# Mutations in a nanobody designed against ribosomal protein L7/L12

The starting design was a 118-residue nanobody (VHH) that had no reliably predicted way of sitting on its target, the 50S ribosomal protein L7/L12 of Candidatus Mesenet. Nothing was measured in the laboratory: all structures were computed, and each effect was judged from the predicted interface.

Target sequence: MNSEINEKSSLLEQILSLDLLQAAELAKELENKLGLPLMGSYAHSTQSSVESGSEAPIVEKTEYSVILKEFGSDKKVSIIKAIREIKVSYNQGELTLKGAMDFIGSLPKAVVSNTSKEEAEKIKKMLIDAGASIVELE

Starting nanobody: QVQLVQSGGGLVQAGGSLRLSCAASVRVSSLLFIGWYRQAPGKQRELVADITSSGSTDYADSGKGRFTISRDNAKNTVYLQMNRLKPEDTAVYYCHALLDDEDPIEAWGQGTQVTVSS

Here is the predicted structure of the unmutated complex.
């Protein structure tokens, strides 16, 4: 029991002293012996949580902006109403009717910023339903 | 420049009705929005109802089911029929219009007092 505690401490120091190549080989051997899918997440990163640029990440955005680029020329009223409702509903600031007209006069422009993917998709749909022709998530 | 001339308003007992009128100096059907805002003492001006160039209407929740906005294109006039008035409807009511021109043109009426006594 006491020797197991000392061995864990010594093993930890040995692991910390490994260079990058030795740590990668150790992780691979552990994965093989344990039959775990851990290799995919560890073998390419081998470092502490401080850095993790070694993976070619599919970077999933956590925040999205909904950019209105174009709308049907006959849909101006609907777009103005939709933008104003979206701004209030998603706490993106309040626009007067004149402010919303000025907004659509300076497209392309973000209707909302810093929102989730799910909310951004909903907002995109609201804009399309109101008459937008080009809406992008960025 | 758009000019808006209001009429109507006044004092009414709770449960009563009033009709506000707003005559425009231009065709009301050419305005993107024309309608009514109100401002109670110490409060921000809020939308009551508007009507669009296509004829669609929008109502604030506070007046939905009690207020009706309508447009008479021949008279260049917009009406707000207010029924079942409550003391909390007491405010100055303003006609408001937005015209789409080279630049947006915004116009406000002179305001009319509506007072609902309990």
């Amino acid at each position: 029991m006491n020797s197991e505690i000392n061995e864990k401490s010594s093993l930890l120091e040995q692991i910390l002293s490994l260079d990058l190549l030795q740590a990668a080989e150790l992780a691979k051997e552990l994965e093989n012996k344990l039959g775990l899918p851990l290799m995919g997440s560890y073998a390419h990163s081998t470092q502490s949580s401080v850095e993790s640029g070694s993976e070619a990440p599919i970077v999933e955005k956590t925040e999205y902006s909904v950019i209105l680029k174009e709308f049907g020329s006959d849909k101006k009223v609907s777009i103005i109403k939709a933008i104003r409702e979206i701004k209030v509903s998603y706490n993106q600031g309040e626009l007067t009717l004149k402010g919303a007209m000025d907004f659509i006069g300076s497209l392309p422009k973000a209707v909302v910023s810093n929102t989730s993917k799910e909310e951004a998709e909903k907002i995109k749909k609201m804009l399309i339903d109101a008459g937008a022709s080009i809406v992008e998530l960025e | 420049q758009v000019q808006l001339v209001q009429s109507g308003g006044g004092l009414v007992q709770a449960g009563g009705s009033l009709r506000l009128s707003c005559a425009a100096s231009v065709r009301v059907s050419s305005l993107l929005f024309i309608g009514w805002y109100r401002q109670a003492p110490g409060k921000q001006r809020e939308l009551v109802a508007d009507i669009t160039s296509s004829g669609s209407t929008d109502y604030a929740d506070s007046g939905k089911g009690r207020f009706t906005i309508s447009r008479d294109n021949a008279k260049n006039t917009v009406y707000l029929q207010m029924n079942r008035l409550k003391p909390e409807d007491t405010a100055v009511y303003y006609c408001h219009a937005l015209l789409d021109d080279e630049d947006p043109i915004e116009a406000w009426g002179q305001g009319t007092q509506v007072t609902v006594s309990s």

Residues are numbered sequentially along each chain, not by an antibody scheme. Every mutation was made in the nanobody, and each design was built on, and compared with, the best one so far, called the incumbent.

## Across the three loops

The first design, with aspartate in place of Thr52, glycine in place of Ser56 and glutamate in place of Asp103, was predicted to be affinity-enhancing. The nanobody now settled on a helical surface of the target, where Asp52 of CDR2 lay against target Val77 and formed a salt bridge with target Lys81. Neither Gly56 nor Glu103 held a steady contact. The new charge pair was a plausible anchor, although the three mutations could not be credited separately. This design became the incumbent.

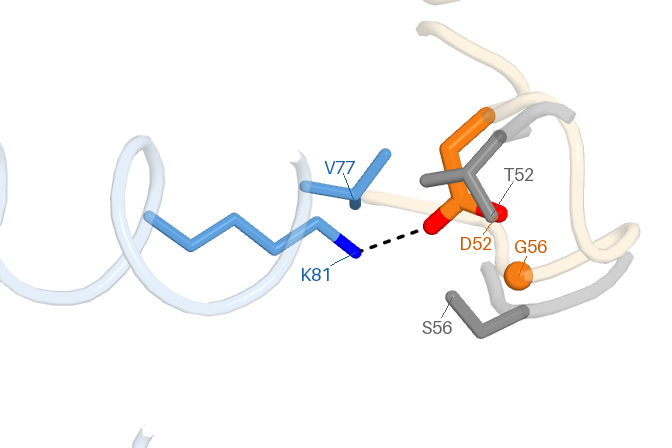
Aspartate in place of Thr52 and glycine in place of Ser56 near target Val77 and Lys81, with old side chains gray, new ones orange and target residues blue. Each close-up shows one of several predicted models, with close polar atoms joined by dashes; the text goes by what most predictions agree on, which may be fewer bonds.

Against this incumbent, a design with isoleucine in place of Leu32 and asparagine in place of Glu106 was predicted to bind far worse. Leu32 of CDR1 had nestled against target Lys76, Val77 and Met101, and Glu106 of CDR3 against target Lys98; the mutant had no dependable placement. Isoleucine branches closer to the backbone and asparagine is shorter and uncharged, so either mutation could have spoiled the fit.

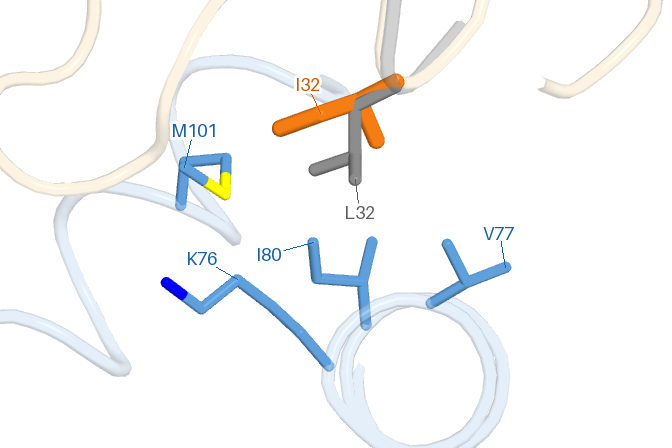
Isoleucine in place of Leu32, laid onto the incumbent's pose, with target Lys76, Val77, Ile80 and Met101.

Asparagine in place of Asp52, together with phenylalanine in place of Pro104, pushed predicted binding sharply downward. The docking became uncertain. Asparagine could not supply the charge that had paired with target Lys81, while phenylalanine put a bulky ring where a compact, rigid CDR3 proline had met target Lys98 and Met101. Their shares of the loss were unresolved.

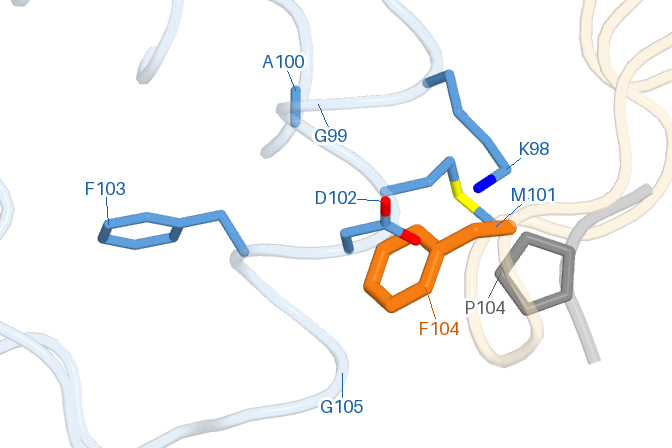
Phenylalanine in place of Pro104, laid onto the incumbent's pose, with target residues including Lys98, Met101 and Asp102.

Tyrosine in place of Phe33 was predicted to be strongly affinity-lowering. This CDR1 ring had rested among target Val77, Ile80, Lys81 and Leu97, and one added hydroxyl left the complex without a well-defined arrangement. That largely hydrophobic patch probably offered neither room nor a hydrogen-bonding partner for the polar group.

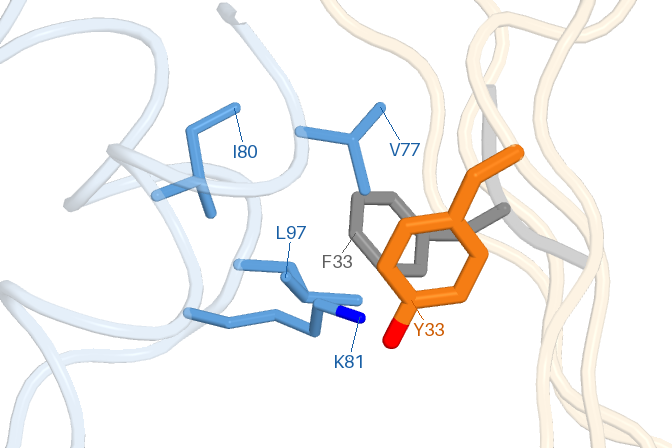
Tyrosine in place of Phe33, with target Val77, Ile80, Lys81 and Leu97.

Relative to the incumbent, arginine in place of Glu106 was expected to bind far worse. Glutamate had lain alongside target Lys98, whereas the mutant could not be placed with confidence. Although the original contact was not a salt bridge, a positive charge beside that lysine was probably unfavorable.

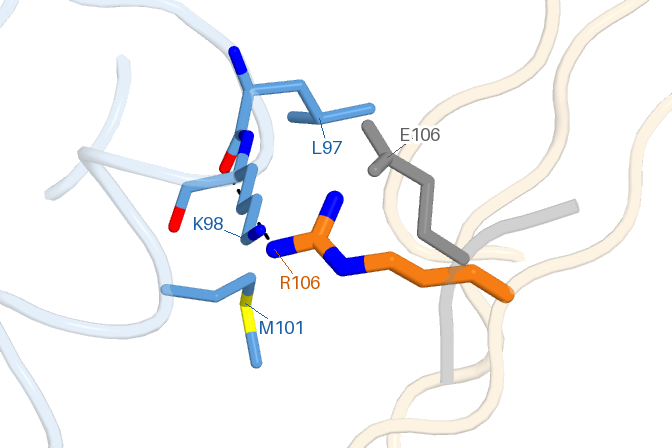
Arginine in place of Glu106, with target Leu97, Lys98 and Met101.

## CDR3 near target Lys98

Proline in place of Glu102 and aspartate in place of Ile105 moved predicted binding upward. Position 102 of the nanobody made no lasting contact before or after, while position 105, previously out of steady contact, now grazed target Lys98. An acid near the lysine may have helped, and proline may have stiffened the loop, but so light a contact explained little. Both mutations were carried forward.

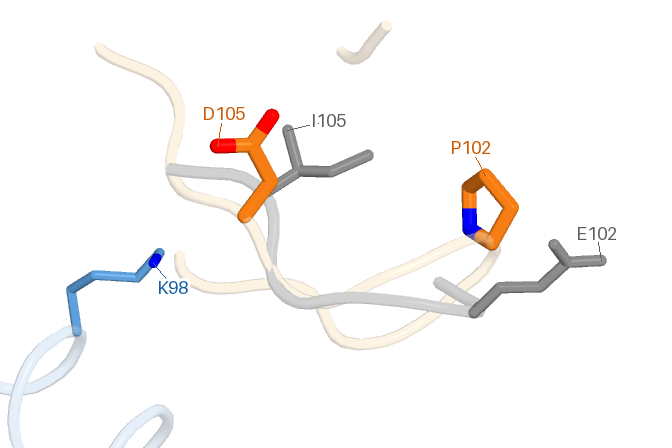
Aspartate in place of Ile105 and proline in place of Glu102, with target Lys98.

A design with valine in place of Gly56, valine in place of Asp100 and tryptophan in place of Glu106 was predicted to be strongly affinity-lowering. It had no settled position on the target. Gly56 had lacked a steady contact, but Asp100 of CDR3 had touched target Lys76 and Met101 and formed a salt bridge with that lysine, and Glu106 had adjoined target Lys98. Removing two acids that faced lysines was a likely cause, though no single mutation could be blamed.

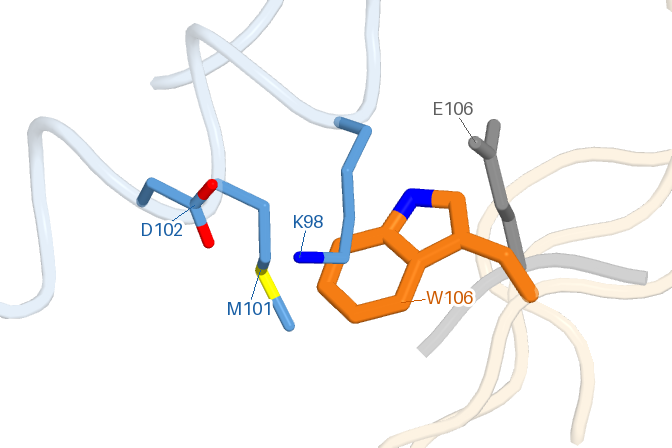
Tryptophan in place of Glu106, laid onto the incumbent's pose, with target Lys98, Met101 and Asp102.

## CDR1 and CDR2 near target Lys81 and Leu97

Compared with the incumbent, glutamate in place of Asp50 was predicted to bind worse. The CDR2 aspartate had only brushed target Leu97; the longer glutamate brushed both Leu97 and Arg84 of the target. Reaching the arginine produced no salt bridge, and these faint contacts did not account for the decline.

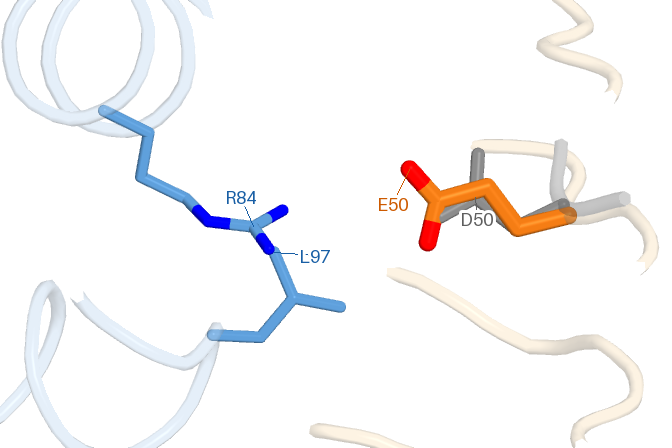
Glutamate in place of Asp50, with target Arg84 and Leu97.

Leucine in place of Phe33 shifted predicted binding downward. The smaller side chain kept its contacts with target Val77 and Lys81 but lost those with Ile80 and Leu97. The nanobody's Asp52 also let go of target Val77 and Lys81, and its Asp50 and Asp58 formed salt bridges with that lysine instead. These new pairs evidently did not compensate. Taken with the tyrosine result, this suggested that the patch needed a side chain both large and fully nonpolar.

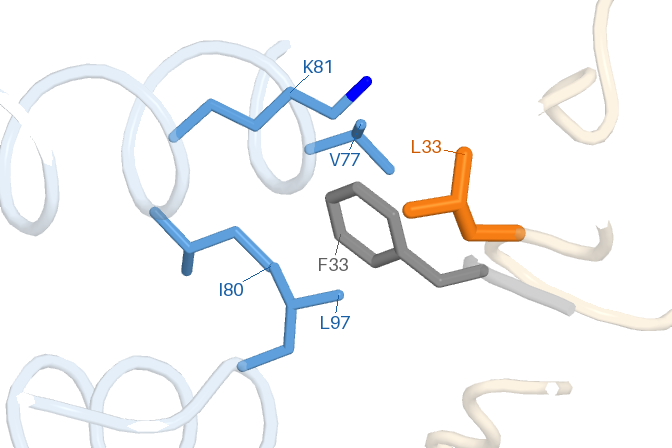
Leucine in place of Phe33, with target Val77, Ile80, Lys81 and Leu97.

Threonine in place of Asp52, a return to the starting residue, was predicted to be affinity-lowering. Threonine still leaned on target Val77, but the contact and salt bridge with target Lys81 disappeared. This single mutation isolated the contribution of Asp52 and pointed to its charge as the useful feature.

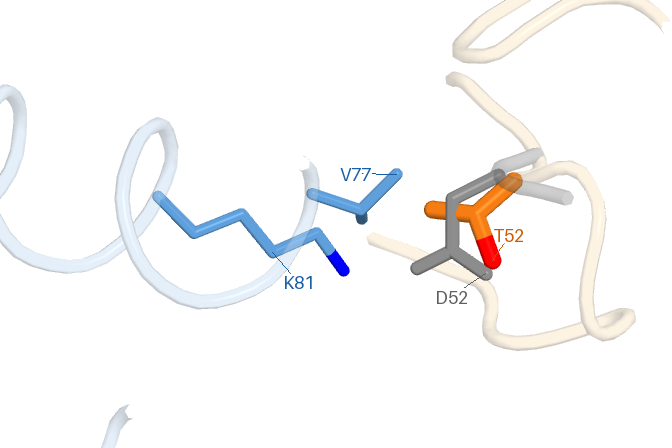
Threonine in place of Asp52, with target Val77 and Lys81.

## Around target Lys76 and Met101

Set against the incumbent, threonine in place of Asp100 was expected to bind far worse. Aspartate had been salt-bridged to target Lys76 and in contact with target Met101; with threonine, no reliable binding mode emerged. A small polar side chain was apparently no substitute for the negative charge.

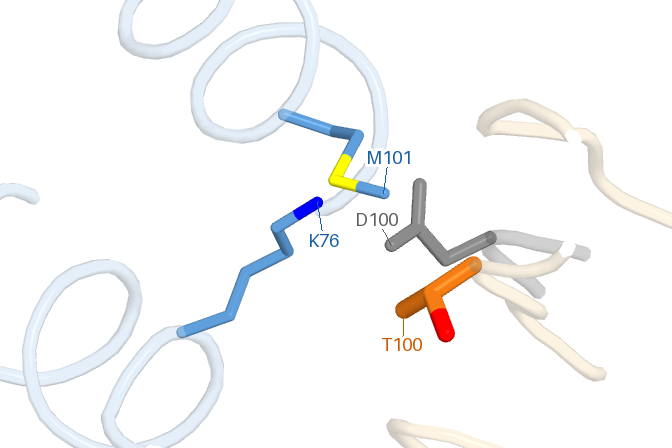
Threonine in place of Asp100, laid onto the incumbent's pose, with target Lys76 and Met101.

Phenylalanine in place of Leu32 drove predicted binding steeply downward. Leucine had fitted among target Lys76, Val77 and Met101, whereas the aromatic mutant had no convincing placement. Since the earlier design containing isoleucine here had also fared badly, the site probably selected for leucine's shape as well as its hydrophobicity.

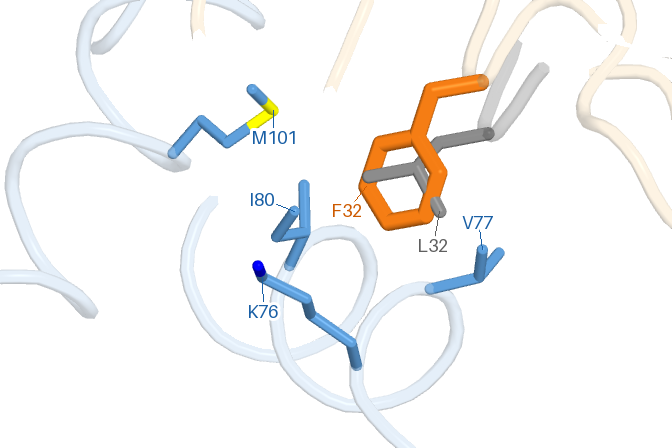
Phenylalanine in place of Leu32, with target Lys76, Val77, Ile80 and Met101.

## Along CDR3

A design with glutamine in place of Leu99 and glycine in place of Asp101 was predicted to be affinity-enhancing. Glutamine skimmed target Met101 just as leucine had, and position 101 of the nanobody had no steady contact in either form. The differences lay elsewhere in the loop. Asp105 gained a salt bridge with target Lys98, while also approaching the like-charged target Asp102, and the nanobody's Asp100 and Pro104 lost contact with target Met101. The mutations may therefore have acted indirectly, by reshaping CDR3. Both entered the incumbent.

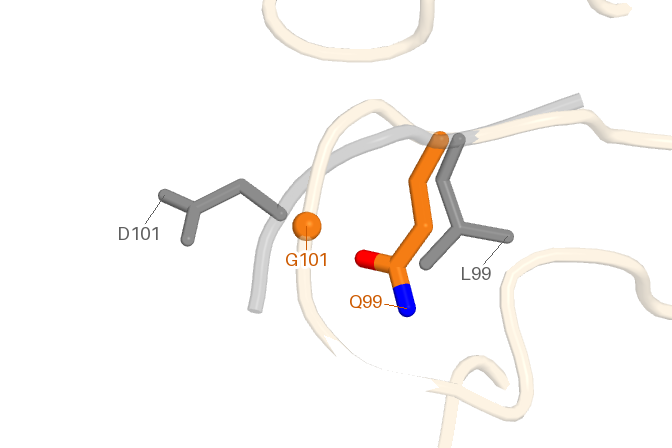
Glutamine in place of Leu99 and glycine in place of Asp101, with no target residue close enough to be drawn.

Versus this new incumbent, leucine in place of His96 combined with valine in place of Asp100 was predicted to bind far worse. The nanobody's position became uncertain. His96 had made no steady contact, whereas Asp100 had retained its salt bridge with target Lys76. Losing that bridge was the likelier cause, consistent with the earlier threonine at position 100, but an effect of the histidine mutation could not be excluded.

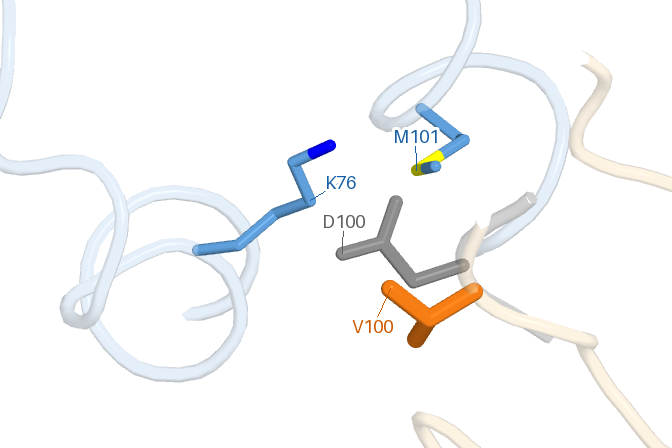
Valine in place of Asp100, laid onto the incumbent's pose, with target Lys76 and Met101.

Isoleucine in place of Leu98 nudged nothing else in the sequence and pushed predicted binding upward. Both side chains lay against target Leu97, Lys98 and Met101, but the nanobody's Asp105 now also contacted target Met101. The different branching may have seated the loop more snugly on the same surface. This mutation was retained.

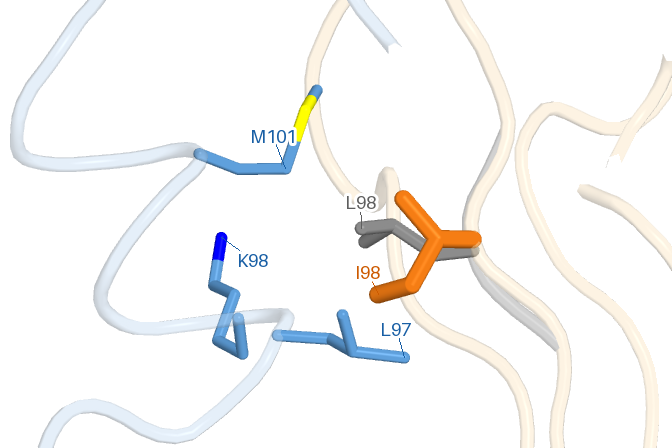
Isoleucine in place of Leu98, with target Leu97, Lys98 and Met101.

## The interface as a whole

That last design was the best overall, with a confidently modelled interface and predicted binding far better than at the start. It differed from the starting nanobody by carrying Asp52, Gly56, Ile98, Gln99, Gly101, Pro102, Glu103 and Asp105.

Final nanobody: QVQLVQSGGGLVQAGGSLRLSCAASVRVSSLLFIGWYRQAPGKQRELVADIDSSGGTDYADSGKGRFTISRDNAKNTVYLQMNRLKPEDTAVYYCHAIQDGPEPDEAWGQGTQVTVSS

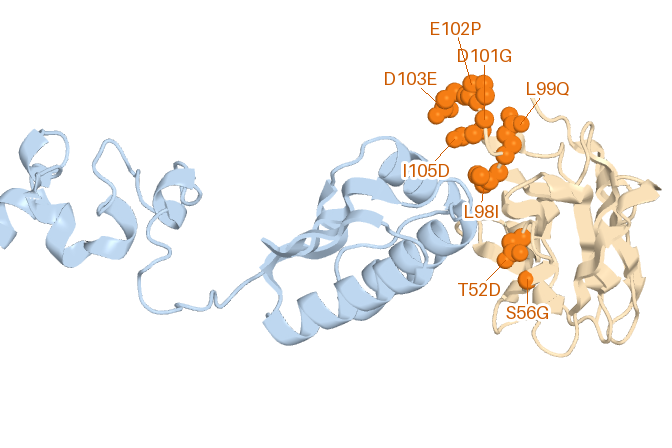
The whole final complex, with the target pale blue, the nanobody pale orange and side chains that differ from the start as orange spheres.

The predictions favored a closely fitted nonpolar center on the target's helices. The nanobody's position 32 suited leucine, against target Lys76, Val77 and Met101. Position 33 suited phenylalanine, spanning target Val77, Ile80, Lys81 and Leu97. Position 98 suited isoleucine, against target Leu97, Lys98 and Met101, and the nanobody's His96 added a contact with target Leu97.

Around that center, the predictions favored acids facing three target lysines: Asp52 paired with Lys81, Asp100 with Lys76, and Glu103 and Asp105 with Lys98, which Glu106 also touched. Glu103 and Asp105 were accommodated despite lying near target Asp102, though neither was tested alone. The changes to avoid, by these predictions, were neutral residues at nanobody positions 52 and 100, a positive charge at 106, a longer acid at 50, an aromatic ring at 32, and either a hydroxyl or a smaller side chain at 33.